# Nanobody mutations against an HCP-like protein

The target is an HCP-like protein from leotiomyceta.

Target sequence: MFAWLADPKGANNPLSQVLYGLALRHGWGCEPDVERGVTYLTAAASNAATVEQLALQAGLKKGGAYKGELVLAIFELGNSFRHGWGTAKDPVAAKQYYETAANLGDTDAMNEAAWCYVEGFGCKKDKAEMQSLVT

Starting nanobody (numbered sequentially, like the target): EVQLVESGGGLVQAGGSLRLSCVASGITISNKVLAWYRQPPGNERDWVATILGSLTLYADSVKGRFTVSRDNAKNTLYLQMNSLEPEDTATYYCWDYKYYIWGQGTLVTVSS

Predicted complex (target, then binder):
Amino acid sequence: MFAWLADPKGANNPLSQVLYGLALRHGWGCEPDVERGVTYLTAAASNAATVEQLALQAGLKKGGAYKGELVLAIFELGNSFRHGWGTAKDPVAAKQYYETAANLGDTDAMNEAAWCYVEGFGCKKDKAEMQSLVT
Amino acid sequence: EVQLVESGGGLVQAGGSLRLSCVASGITISNKVLAWYRQPPGNERDWVATILGSLTLYADSVKGRFTVSRDNAKNTLYLQMNSLEPEDTATYYCWDYKYYIWGQGTLVTVSS
């Protein structure tokens, strides 16, 4: 049992929360629970964004300390809404999450957002938007 | 296109060690979720280990004996298997977190 990895008071670690969210989705060392999985992915995205904001306000490094974890959590939330893993399927939400992760520099998310515009998934088809995502 | 190729399997005596490799092509493994699974002869595929960044998870049956790691420069995922037991006999697969892509597998046979 690895619930301690995602303890909000103990870990407050976005990477651990992503891993636990995915472990719940796939049943890694636990019973699968896709609803709890999406909750931990949401917490990971919130915690990564919060830590980055506090670091910037404190004048520490430029932002991006948790950018990788934030991007991964956002991308996987897109997958949750696309496939209905722990949520109702919501193509509009999925496309918005993919586009957010793409804007943060994730190449997998760029490909998924481009796919959304090619197929009209969660949006109207738009070749110009698709092209801008691959440039 | 995207491929995962496992290697390093073979016949080993109980108590021995092996290091499996999974070489990826067509994708970059840095910052990806990667896993090892195994399928014992005549049985279902079992989860073995997962790696995300510096974090790892292990099935209880292999914890303390197996170590997963990766070399981003070689685009390769590793599984170091120590203190091998006959129950570890299986075909070992690496797995992309998108669960769309499996390697061909590498057979590990542990003799008593």

All structures and binding changes here are computed, not measured.

## Leu57Ile/Tyr99Lys

How does the starting design respond to Leu57Ile in CDR2 and Tyr99Lys in CDR3?

Prediction: The variant is expected to be a stronger binder and becomes the reference. Ile57 keeps leucine's contacts with the target's Phe2 and Leu19 and also reaches Trp28. Lys99 forms a salt bridge with target Asp108, where tyrosine made no lasting contact. Either mutation could be responsible.

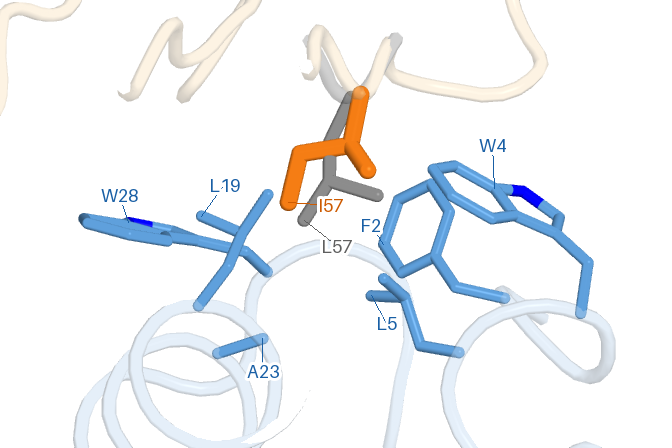
Leu57Ile near target Phe2, Leu19 and Trp28, with the old side chain gray, the new one orange and target residues blue. Only one of the repeated predictions is pictured each time, with dashes for its possible hydrogen bonds; some don't hold up in repeat predictions, and the text doesn't count them.

## Ile57Val/Tyr97Lys

What follows from Ile57Val together with Tyr97Lys in CDR3?

Prediction: A weaker binder is expected, so the reference stays. The shorter Val57 loses target Trp28. Tyr97 lay against the target's Leu22, His26, Trp28 and Glu76, hydrogen bonding to Arg25 and His26. Lysine keeps His26 and pairs with Glu76, but gives up the rest and brings positive charge near Arg25, which may be unfavorable.

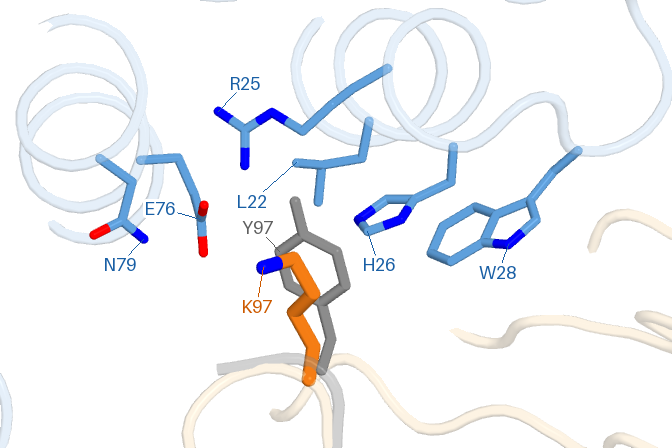
Tyr97Lys beside target Arg25, His26 and Glu76.

## Leu55Arg/Ile57Val

How does CDR2 fare with Leu55Arg and Ile57Val?

Prediction: This variant is expected to bind more weakly and is set aside. Leu55 covered the target's Trp4, Leu15, Ser16 and Leu19, whereas arginine only touches Leu15 and hydrogen bonds to Ser16. A charged group probably suits this greasy patch poorly, although Val57, again short of Trp28, may share the cost.

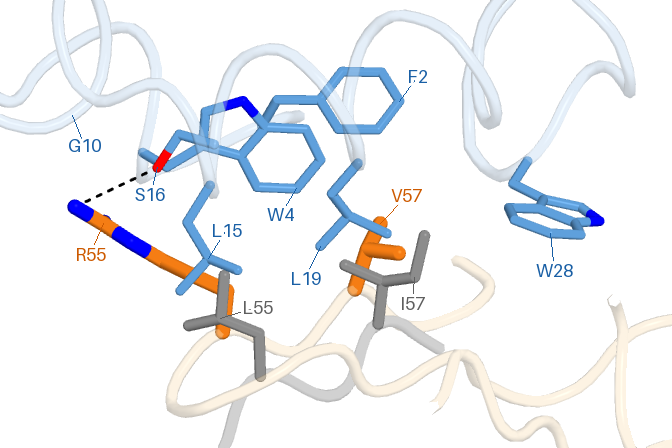
Leu55Arg/Ile57Val with target Leu15, Ser16, Leu19 and Trp28.

## Ile57Pro

What does Ile57Pro do on its own?

Prediction: It is expected to make a weaker binder, and Ile57 stays. Proline touches target Phe2 and Leu19 but not Trp28. Elsewhere, the binder's Lys99 loses its salt bridge and Leu55 leaves target Trp4. Proline's constrained backbone may shift how the nanobody sits.

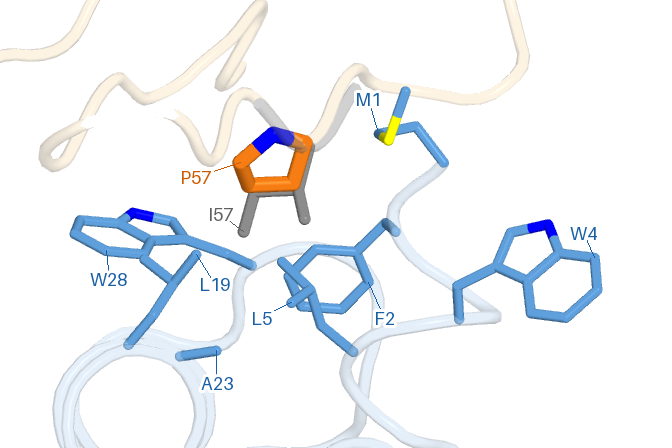
Ile57Pro near target Phe2, Leu19 and Trp28.

## Lys98Phe

What is the effect of Lys98Phe in CDR3?

Prediction: The variant is expected to be a much weaker binder and is dropped. Lys98 rested against target Phe75 and formed salt bridges with Asp106 and Asp108. Phenylalanine adds contact with Leu72 but cannot pair with the aspartates, a likely cost in this setting.

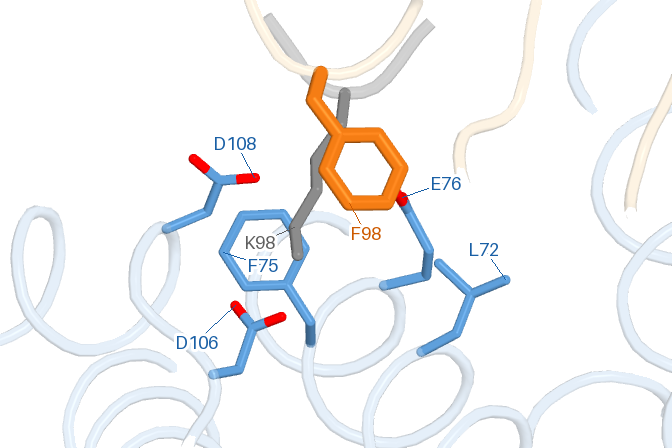
Lys98Phe among target Leu72, Phe75, Asp106 and Asp108.

## Leu52Gln/Ser54Leu

How do Leu52Gln and Ser54Leu, both in CDR2, compare with the reference?

Prediction: The pair is expected to give a weaker binder and is not kept. Gln52 retains leucine's contacts with the target's Leu15, Val18, Leu19 and Leu72, adding a hydrogen bond to the Leu15 backbone. Burying a polar amide there may cost more than that bond returns. Leu54 could also contribute, since it finds no stable partner where serine grazed Leu15.

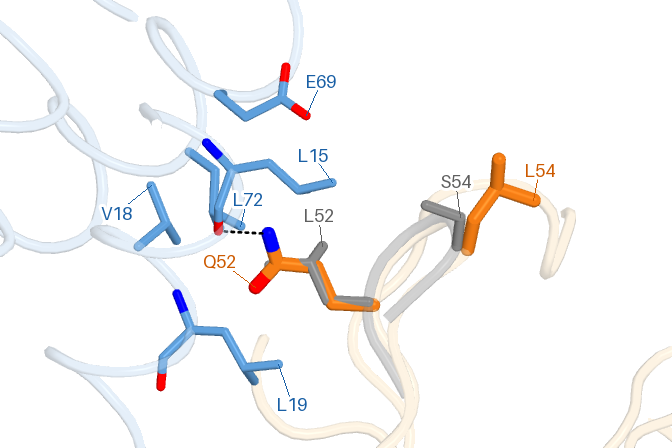
Leu52Gln/Ser54Leu with target Leu15, Val18, Leu19 and Leu72.

## Tyr97His

What happens with Tyr97His?

Prediction: A stronger binder is expected, and this becomes the reference. Histidine gives up the target's Trp28 and the hydrogen bond to Arg25, but keeps Leu22, His26 and Glu76 and hydrogen bonds to the last two. The bond to Glu76 is new, suggesting that a compact polar ring suits this mixed-charge site.

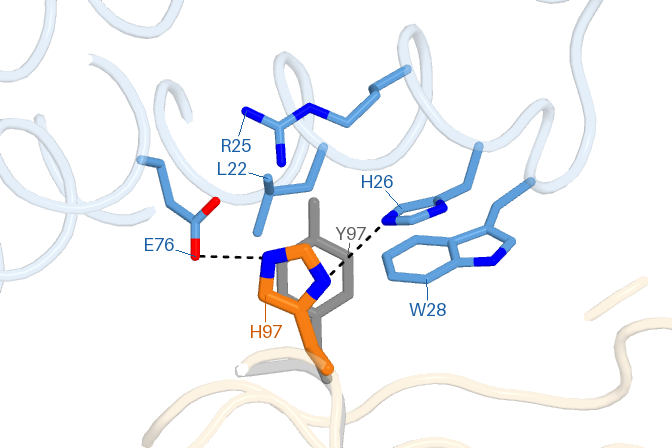
Tyr97His among target Leu22, Arg25, His26 and Glu76.

## Lys98Arg

Does Lys98Arg alter binding?

Prediction: The variant is expected to be a comparable binder, so Lys98 stays. Arginine reproduces the contact with target Phe75 and the salt bridges to Asp106 and Asp108, although the binder's Lys32 loses its own bridge to Asp108. Either long, positive side chain appears to serve.

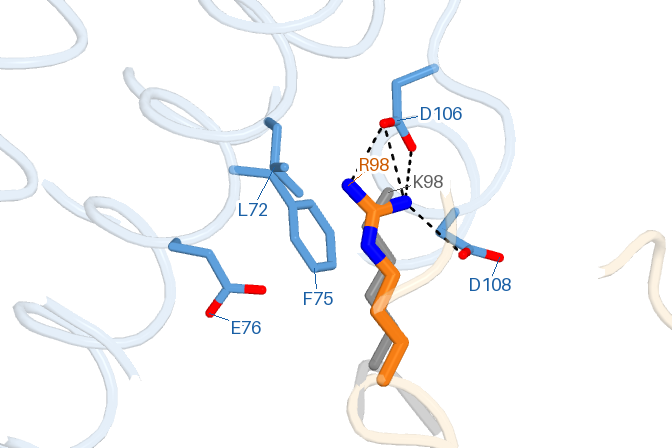
Lys98Arg beside target Phe75, Asp106 and Asp108.

## Lys98Phe/Lys99Arg

What results when Lys98Phe is paired with Lys99Arg?

Prediction: Binding is expected to be about as strong as before, and the reference stands. Phe98 again trades its salt bridges for contact with target Leu72, while Arg99 keeps lysine's bridge to Asp108. The binder's His97 gains a hydrogen bond to target Arg25, and its Tyr100 meets target Trp85. These gains may compensate, but both 97 and 99 differ from the earlier Phe98 variant, so the cause is uncertain.

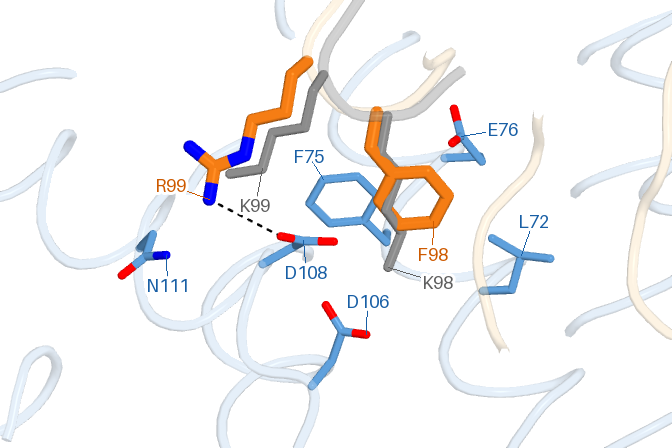
Lys98Phe/Lys99Arg near target Phe75, Asp106 and Asp108.

## Ile57Leu/Tyr100Pro

What comes of Ile57Leu with Tyr100Pro in CDR3?

Prediction: The variant is expected to be a similar binder and is not adopted. Leu57 holds target Leu19 but loses Phe2 and Trp28, and Pro100 loses tyrosine's contact with target His26. These contacts seem dispensable here, so reaching Trp28 cannot by itself explain the results at position 57.

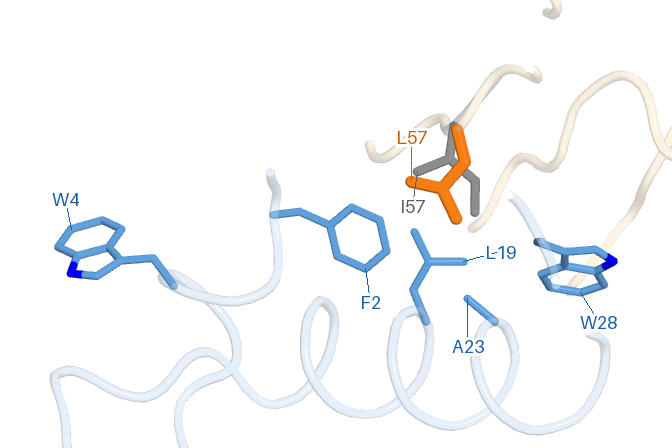
Ile57Leu near target Phe2, Leu19 and Trp28.

## Leu52Tyr

How does the design respond to Leu52Tyr?

Prediction: It is expected to be a stronger binder and takes over as the reference. Tyrosine preserves leucine's contacts with the target's Leu15, Val18, Leu19 and Leu72, and extends to Glu69, forming a hydrogen bond. The ring probably satisfies the hydrophobic patch while its hydroxyl reaches a polar partner.

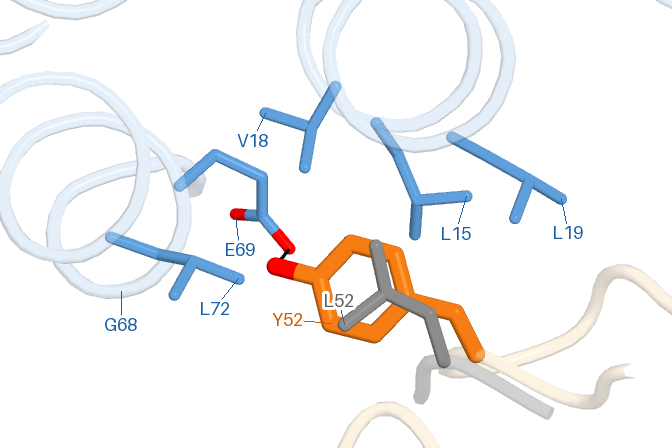
Leu52Tyr among target Leu15, Val18, Leu19, Glu69 and Leu72.

## Val33Ser

What does Val33Ser in CDR1 do?

Prediction: A much weaker binder is expected, and Val33 stays. Valine nestled against the target's Leu22 and Trp28, while the small, polar serine holds neither. The binder's Tyr52 and His97 also lose their hydrogen bonds to target Glu69 and His26, respectively, suggesting that valine helps seat the surrounding loops.

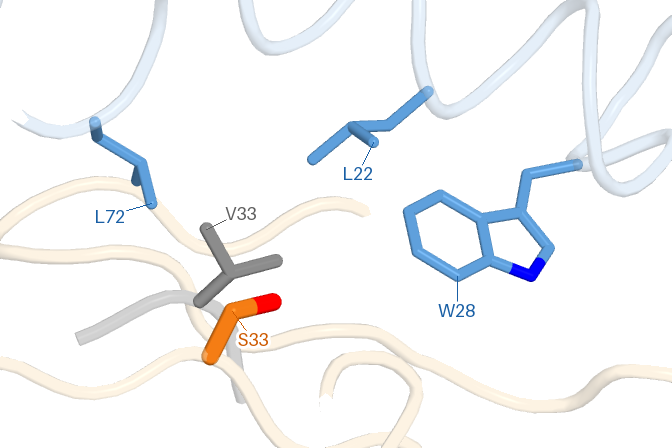
Val33Ser beside target Leu22 and Trp28.

## Tyr52Asp/Gly53Ala

How does CDR2 fare with Tyr52Asp and Gly53Ala?

Prediction: This variant is expected to bind far more weakly and is discarded. Of tyrosine's target partners, Asp52 retains only Leu19, and the Glu69 hydrogen bond disappears. A short acid is probably a poor match for a hydrophobic patch bordered by glutamate. Ala53 rests on target Leu15, which glycine only brushed, but its own effect is unknown.

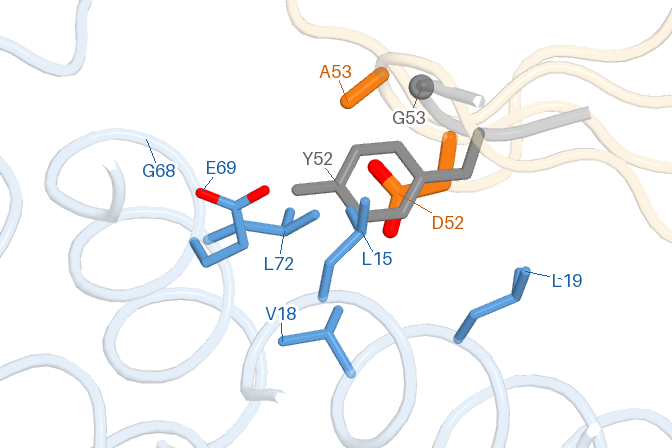
Tyr52Asp/Gly53Ala with target Leu15, Leu19, Glu69 and Leu72.

## Thr50Val

What is the effect of Thr50Val in CDR2?

Prediction: The variant is expected to be a much weaker binder, so Thr50 remains. Both residues touch target Trp28, and the only contact lost is between the binder's Ile57 and target Leu19. That hardly explains so large a change. Threonine's hydroxyl may help support the loop's shape.

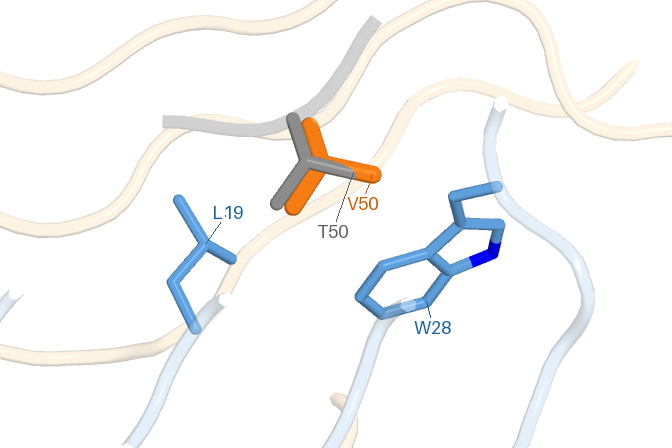
Thr50Val near target Leu19 and Trp28.

## Lys98Tyr

What follows from Lys98Tyr?

Prediction: A weaker binder is expected, and Lys98 is retained. Tyrosine touches the target's Leu72 and Asp108, as lysine does in this reference, but loses Phe75 and the salt bridges. The binder's Tyr52 also slips off target Leu19. The missing charge is again a plausible cause.

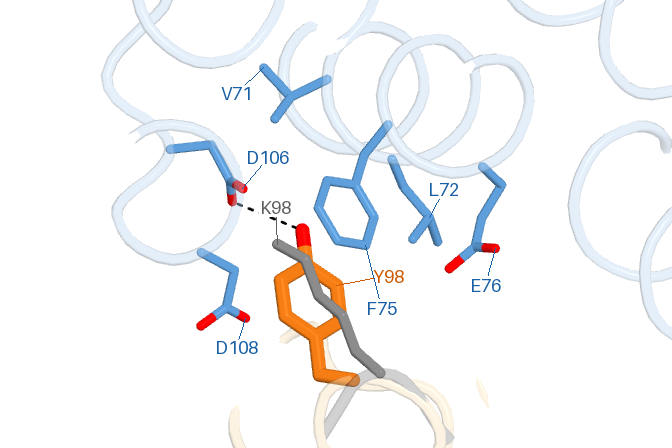
Lys98Tyr among target Leu72, Phe75, Asp106 and Asp108.

## What the target wants from a binder

The best design carries Leu52Tyr/Leu57Ile/Tyr97His/Tyr99Lys. It is expected to be a much stronger binder than the starting nanobody, and its interface is modelled with confidence.

Final sequence: EVQLVESGGGLVQAGGSLRLSCVASGITISNKVLAWYRQPPGNERDWVATIYGSLTIYADSVKGRFTVSRDNAKNTLYLQMNSLEPEDTATYYCWDHKKYIWGQGTLVTVSS

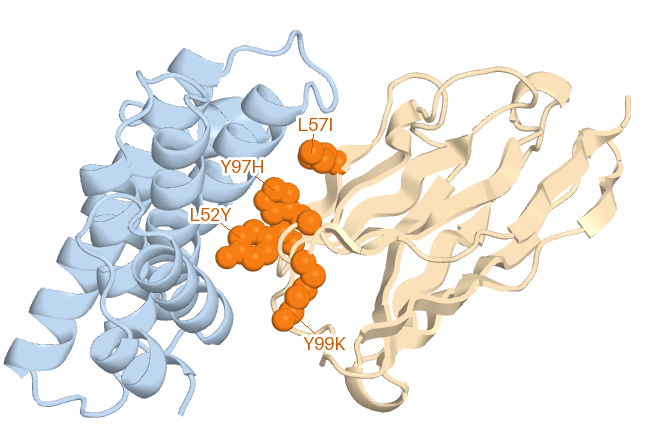
The final complex, with the target pale blue, the binder pale orange and side chains that differ from the start as orange spheres.

The predictions favor close packing around the target's Trp28. The binder's Val33, Trp47, Thr50 and Trp95 surround it, and Tyr37 supplies a hydrogen bond. Val33 and Thr50 are worth preserving, since serine at 33 and valine at 50 each bring a large predicted loss.

On the target's Leu15, Val18 and Leu19 patch, they favor largely hydrophobic side chains: tyrosine at binder position 52, which also reaches target Glu69, leucine at 55, and isoleucine or perhaps leucine at 57. Proline at 57 is disfavored, as are Gln52, Asp52, Arg55 and Val57, though these appear only in paired mutations.

In CDR3, they favor histidine at 97, facing target His26 and Glu76, and lysine or arginine at 98 and 99, facing target Asp106 and Asp108. Lysine at 97, near target Arg25, looks unpromising, and an aromatic residue at 98 is tolerated only in the variant that also carries His97 and Arg99.